Client: Which surface of the target does this binder cover? The target is a retrotransposon protein from Seminavis robusta, and the binder is a 93-residue minibinder.

Target: MWRALLDRGANVCILCKDVRVIHRYGQFIDLSGIDDHTVQNLQRATAAAYILTDHGPLIGLIHQGAAMSHGKTILSPGQLELFGCRVHNKALTVTGLDTYFVTPNGFRVPMAIQSGLPYVQLPPPTDQELSDSSIPHVYLTSPHILGFLLS

Starting design: MKKIKVKVTVKTEDGKERELEITIFIYDPKDKEPDQPPTFINVHENGRFLATINIYKDEKGEEYFTVQSGKVKESEAKQIIEKAKEAIEKAEQ

The two are predicted to dock like this:
Amino acid sequence: MWRALLDRGANVCILCKDVRVIHRYGQFIDLSGIDDHTVQNLQRATAAAYILTDHGPLIGLIHQGAAMSHGKTILSPGQLELFGCRVHNKALTVTGLDTYFVTPNGFRVPMAIQSGLPYVQLPPPTDQELSDSSIPHVYLTSPHILGFLLS
Amino acid sequence: MKKIKVKVTVKTEDGKERELEITIFIYDPKDKEPDQPPTFINVHENGRFLATINIYKDEKGEEYFTVQSGKVKESEAKQIIEKAKEAIEKAEQ
Repeated sequence: MWRALLDRGANVCILCKDVRVIHRYGQFIDLSGIDDHTVQNLQRATAAAYILTDHGPLIGLIHQGAAMSHGKTILSPGQLELFGCRVHNKALTVTGLDTYFVTPNGFRVPMAIQSGLPYVQLPPPTDQELSDSSIPHVYLTSPHILGFLLS
Repeated sequence: MKKIKVKVTVKTEDGKERELEITIFIYDPKDKEPDQPPTFINVHENGRFLATINIYKDEKGEEYFTVQSGKVKESEAKQIIEKAKEAIEKAEQ
């Protein structure tokens, strides 16, 4: 089961085996507060996911995340929202509305609430899917790091 | 939803030419939120995805765009948008 947790406590997306890392950068970052310990020296990376949305499948690109060899992929709502995604996680309300987030291009990505926590399916795409121009490709986070000197 | 694939040639800022394949995705505005773009463009070069270009309208109806890429410059995106509009007009005949 390829699923990622949306965690408001995460300032950057953490990219594990739940998504496909397609590019690694020469920058590294330290993270703290994940699972009671600090993780040091994580490589910044771009990952791709094959995502089923309300308008069919798309390739979602998660730029400037922190790559980890183990654990679960974590999406940062702050990083998503800074780029223009909209996160709707109030589906536990009496209204019966589903939980989802909306890409800057207007695709609704469904989320599932499990034990009160929002999860999203982010399976890795194949090489063919990644290069298929008939599948929409959308960025979920910025390819640039604000406040960093990068090329 | 409609898809239009077009091969385009654009000039880079340093005077070279790039041959690109663009895919124009056109969605029914009723299927999207009012402030979301009904049209966006994916840009590929030699089979590799380079960029997403979103075309928006502000509250006054004026058009603006964003380029979700470090591999397509704004000047190239303007050329891509012009050619995409031409392709859309041809398809509406």

Consultant: Mainly the target's loop and strand from S133 to Y139, which the binder's strands lie against. Beside that stretch, a binder loop reaches target H55 and the segment from N105 to R108. All structures and changes in binding here are computed predictions, not measurements.

Client: The first step is N42→D in the binder. Does binding get worse or better?

Consultant: Worse, by prediction. Binder N42, on the third strand, rests against target H137 and hydrogen bonds to its backbone. The aspartate variant has no reliable placement on the target. Aspartate lacks the amide's hydrogen bond donor and adds a charge, either of which could explain the loss.

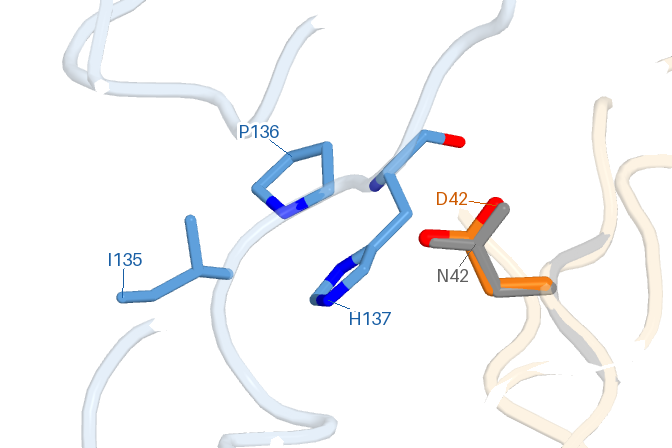
N42→D overlaid on the earlier pose, with the old side chain gray, the new one orange, and target I135, P136 and H137 blue. These views use one predicted model apiece and draw its polar contacts as dashes; the text follows the consensus of the predictions, so the two can differ.

Client: Does N54→R outperform the starting design?

Consultant: No, it is predicted to underperform. Binder N54, on the fourth strand, hydrogen bonds to target N105. With arginine the binding arrangement is uncertain, perhaps because a long, charged side chain fits poorly where a short amide sits.

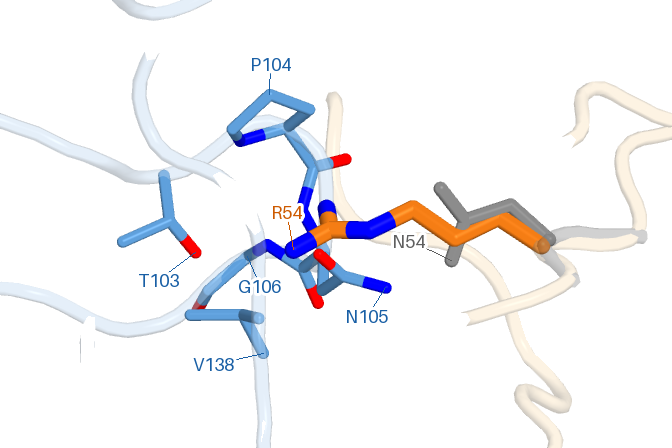
N54→R overlaid on the earlier pose, near target P104, N105 and V138.

Client: Would you expect K3→R + N42→S to destabilise the complex?

Consultant: Yes, it is expected to be less stable. Binder K3, on the first strand, hydrogen bonds to the backbone of target S134, as N42 does to that of target H137. The variant cannot be placed with confidence. Serine may be too short to replace asparagine, but neither mutation can be blamed separately.

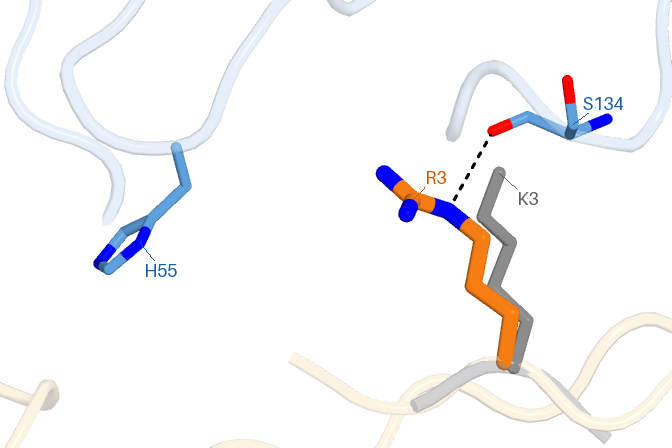
K3→R beside target H55 and S134.

Client: True or false: Y27→W and the starting design bind about equally?

Consultant: False; the variant is predicted to bind far better, and becomes the best design so far. In the binder loop, Y27 contacts only target H55. Tryptophan keeps that contact, extends over target N105, G106 and F107, and hydrogen bonds to the N105 backbone. Its larger ring system seems to span the patch while offering an NH donor.

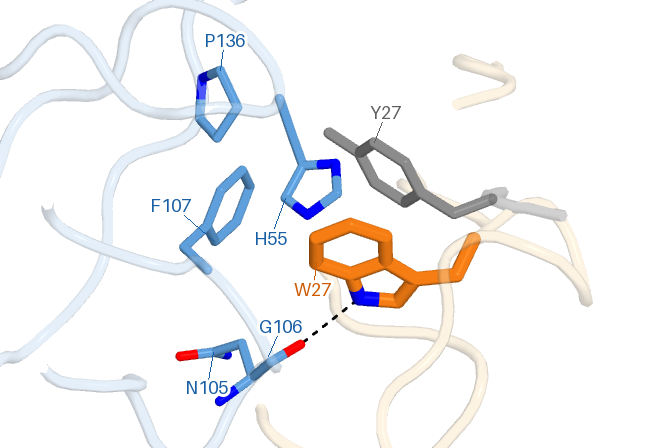
Y27→W among target H55, N105, G106 and F107.

Client: With W27 carried forward, is binding better or worse after F25→Y + V67→I?

Consultant: Worse, the prediction says. On the binder's second strand, either ring at 25 lies against target P136. On its fifth, V67 grazes target H144, while isoleucine finds no lasting contact. Binder E21 gains a hydrogen bond to target S133, and binder K5 loses contact with target S134. This step alone cannot separate the two mutations.

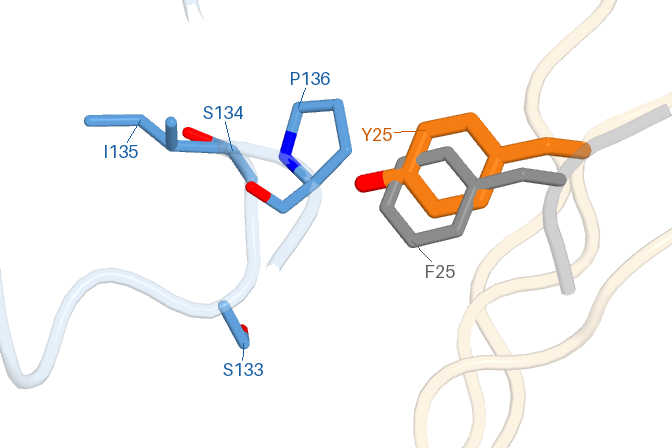
F25→Y beside target S133, S134 and P136.

Client: Does F25→Y alone outperform the best design so far?

Consultant: No, its modelled binding is weaker, so F25 stays. The ring still meets target P136, and binder K5 again parts from target S134. The added hydroxyl is thus enough to hurt, possibly because it is awkward to accommodate at a nonpolar contact.

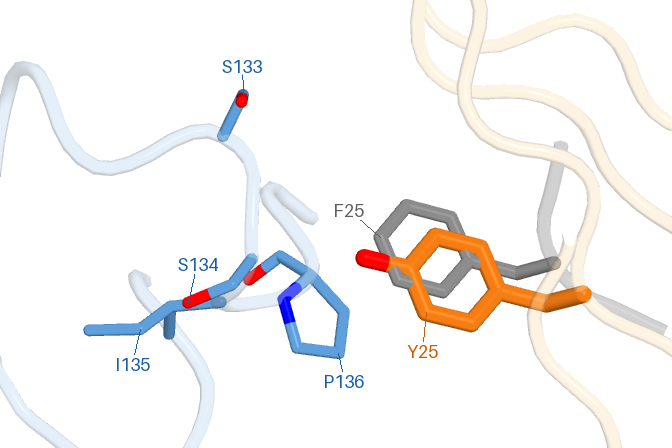
F25→Y alone, with target S133 through P136.

Client: Would T23→D + D31→L destabilise the complex?

Consultant: Yes, the predicted loss is large. Binder T23, on the second strand, hydrogen bonds to the backbone of target S133, and binder loop residue D31 leans on target H55. No dependable pose emerges for the variant. Losing threonine's hydroxyl or the loop's acidic group could matter, but their shares are unknown.

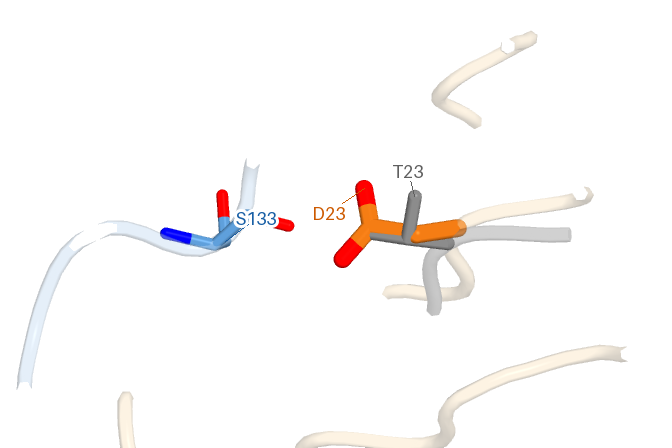
T23→D next to target S133.

Client: True or false: F40→L + N54→V binds about as well as the best design so far?

Consultant: False; computed binding is far worse. Binder F40, on the third strand, nestles among target N105, F107 and P136, while binder N54 hydrogen bonds to that same N105. The variant's placement is uncertain. Removing a broad ring and a polar partner together plausibly undermines this patch.

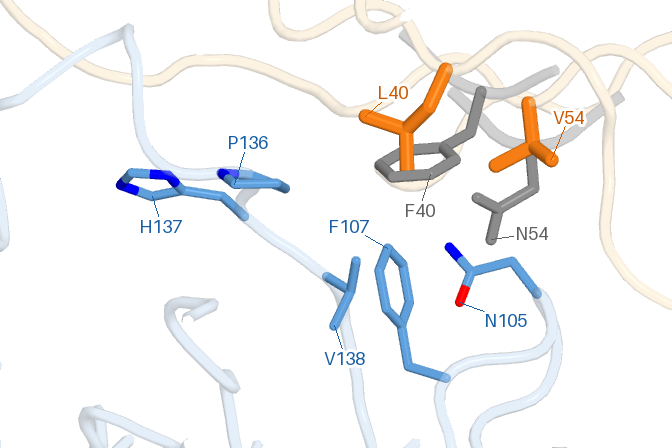
F40→L + N54→V with target N105, F107, P136 and V138.

Client: Does D31→E make binding worse or better?

Consultant: Most likely neither, by prediction, so D31 remains. Both acids lie against target H55, suggesting that this loop position tolerates the extra length without profiting from it.

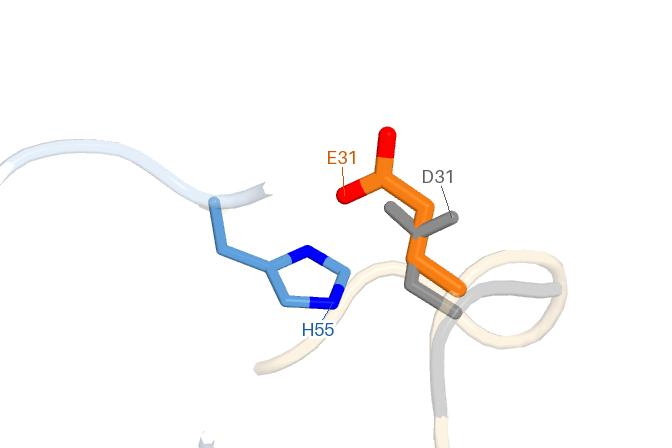
D31→E beside target H55.

Client: Does H44→F outperform the best design so far?

Consultant: Yes, it is predicted to bind better, and it is carried forward. Binder H44, on the third strand, contacts target S133. Phenylalanine retains that and also reaches target S131 and H137. A somewhat larger, nonpolar ring probably covers this surface more fully.

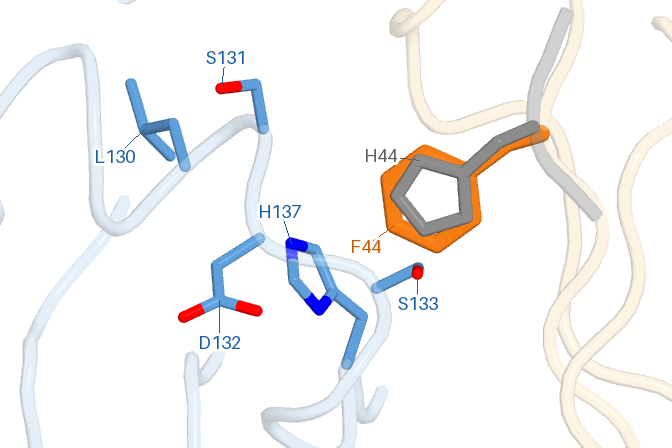
H44→F among target S131, S133 and H137.

Client: Would you expect G47→L + V67→L to destabilise that complex?

Consultant: No, the modelled complex is stabilised, and both mutations are kept. Binder loop position 47 only brushes target S131, before and after. Position 67 goes from no persistent contact to resting on target I145. Binder E63, Y64 and N54 also gain packing against target L150, L149 and N105, respectively. Better coverage of the target's hydrophobic tail is a plausible reason, though neither leucine is tested alone.

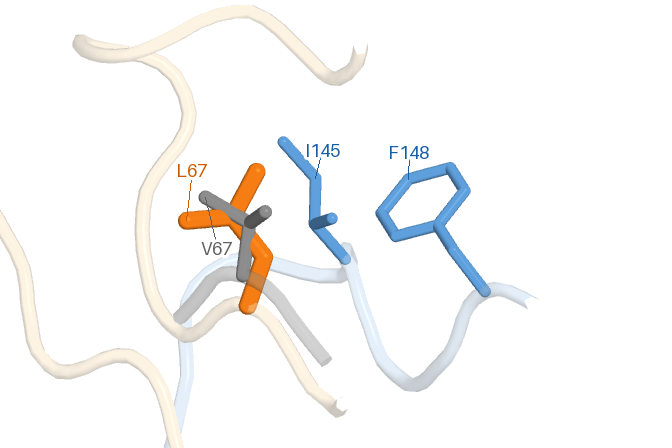
V67→L near target I145 and F148.

Client: True or false: T52→I + G70→A and the best design so far bind about equally?

Consultant: True, as computed, so neither is adopted. On the binder's fourth strand, T52 hydrogen bonds to the backbone of target H137; isoleucine trades that for packing against target V138 and Y139. Binder loop position 70 loses a faint contact with target I145. Other contacts come and go, and the changes may simply cancel.

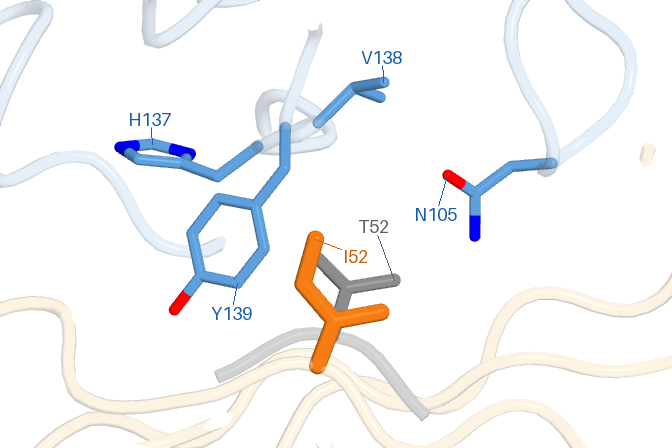
T52→I alongside target H137, V138 and Y139.

Client: Is binding better or worse with L47→N + N54→H?

Consultant: Far worse, according to the prediction. Binder position 47 loses its light touch on target S131. At 54, asparagine rests on target N105, whereas histidine contacts target P104 and hydrogen bonds to its backbone. The bulkier ring may disturb the fit, but these contacts do not explain so large a drop or show which mutation causes it.

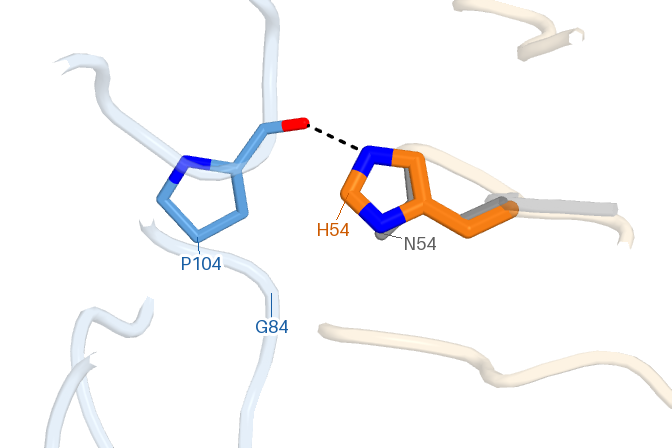
N54→H, with the old binder overlaid on the new pose, near target G84 and P104.

Client: Does A51→G outperform the best design so far?

Consultant: No, they are predicted to perform alike, and A51 stays. Either residue, on the binder's fourth strand, only skims target Y139. Binder N54, E63 and Y64 lose their packing against target N105, L150 and L149, which suggests those particular contacts contribute little.

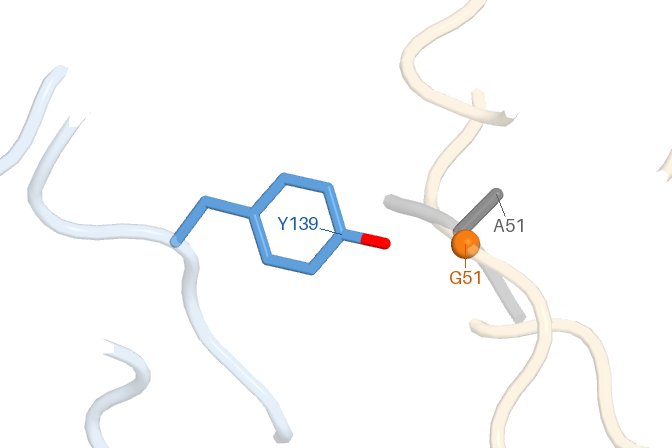
A51→G near target Y139.

Client: Would N42→L + E74→Y destabilise the complex?

Consultant: Yes, a severe loss of stability is expected. Leucine's side chain cannot reproduce the hydrogen bond from binder N42 to the backbone of target H137. E74, in the binder's helix, lies against target F148, but without a trustworthy pose, tyrosine's contacts are unknown. The earlier N42→D result makes position 42 a suspect without clearing 74.

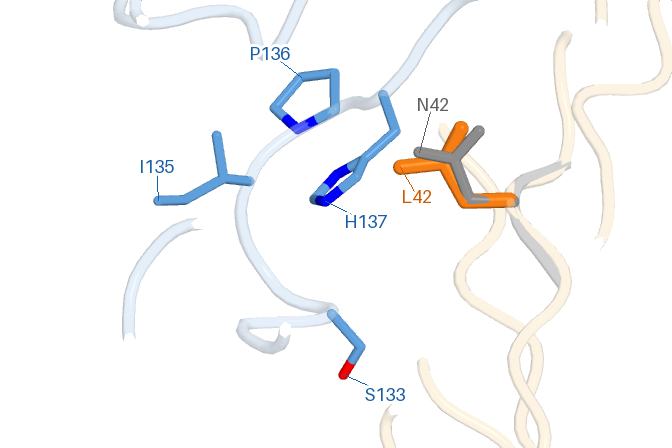
N42→L overlaid on the earlier pose, beside target I135, P136 and H137.

Client: True or false: F44→D leaves binding about the same?

Consultant: False; predicted binding is far worse. Binder F44 covers target S131, S133 and H137, and the aspartate variant finds no convincing placement. With phenylalanine ahead of histidine too, the site appears to prefer a broad nonpolar ring, even though its target neighbours are polar.

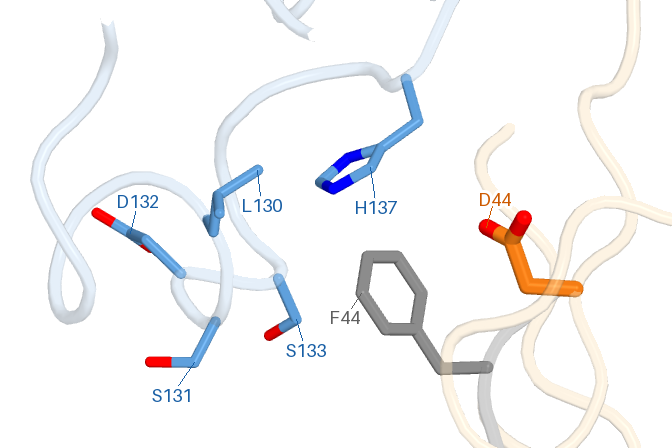
F44→D with target S131, D132, S133 and H137.

Client: Does binding get worse or better with F65→M?

Consultant: Worse, as modelled. Binder F65, on the fifth strand, lies against target F148 and L150 and shares a backbone-to-backbone hydrogen bond with F148. Methionine holds no consistent contact, and binder P34, N54 and Q68 lose contacts with target R86, N105 and P104, respectively. The rigid ring may hold the target's tail in place for backbone pairing better than a flexible chain can.

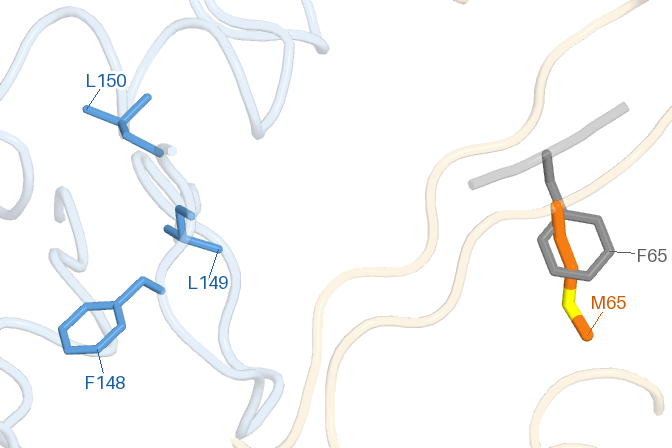
F65→M beside target F148, L149 and L150.

Client: Which design is best overall?

Consultant: The one carrying Y27→W + H44→F + G47→L + V67→L. It is predicted to bind far better than the start, with a confidently modelled interface.

Final design: MKKIKVKVTVKTEDGKERELEITIFIWDPKDKEPDQPPTFINVFENLRFLATINIYKDEKGEEYFTLQSGKVKESEAKQIIEKAKEAIEKAEQ

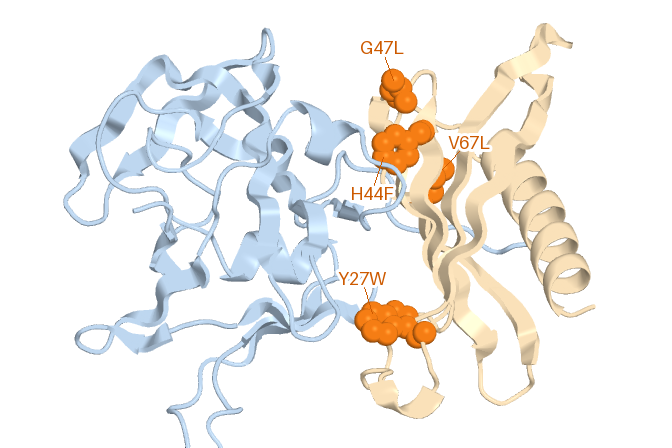
The whole final complex, with the target pale blue, the binder pale orange, and side chains that differ from the start as orange spheres.

Client: What does this target want from a binder?

Consultant: The predictions favor large rings at two binder positions: tryptophan at 27, bridging target H55 and N105 to F107, and phenylalanine at 44, over target S131, S133 and H137. They also favor keeping phenylalanine at 25 against target P136, and at 65 against target F148 and L150. Binder F40 and the leucines at 47 and 67 have support only from paired mutations, with L67 offering a hydrophobic partner to target I145.

Among the binder's polar residues, the predictions favor short, neutral amides: N42 for the backbone of target H137, and N54 beside target N105. Binder T23, bonded to the backbone of target S133, is probably worth keeping too. Positions 31, 51, 52 and 70 appear to tolerate the modest changes tried, without benefit.

The changes to avoid, on these predictions, are aspartate at 42 or 44, arginine at 54, an added hydroxyl at 25, and methionine at 65. Every variant that replaces the asparagine at 42 or 54, alone or in a pair, is predicted to bind more weakly.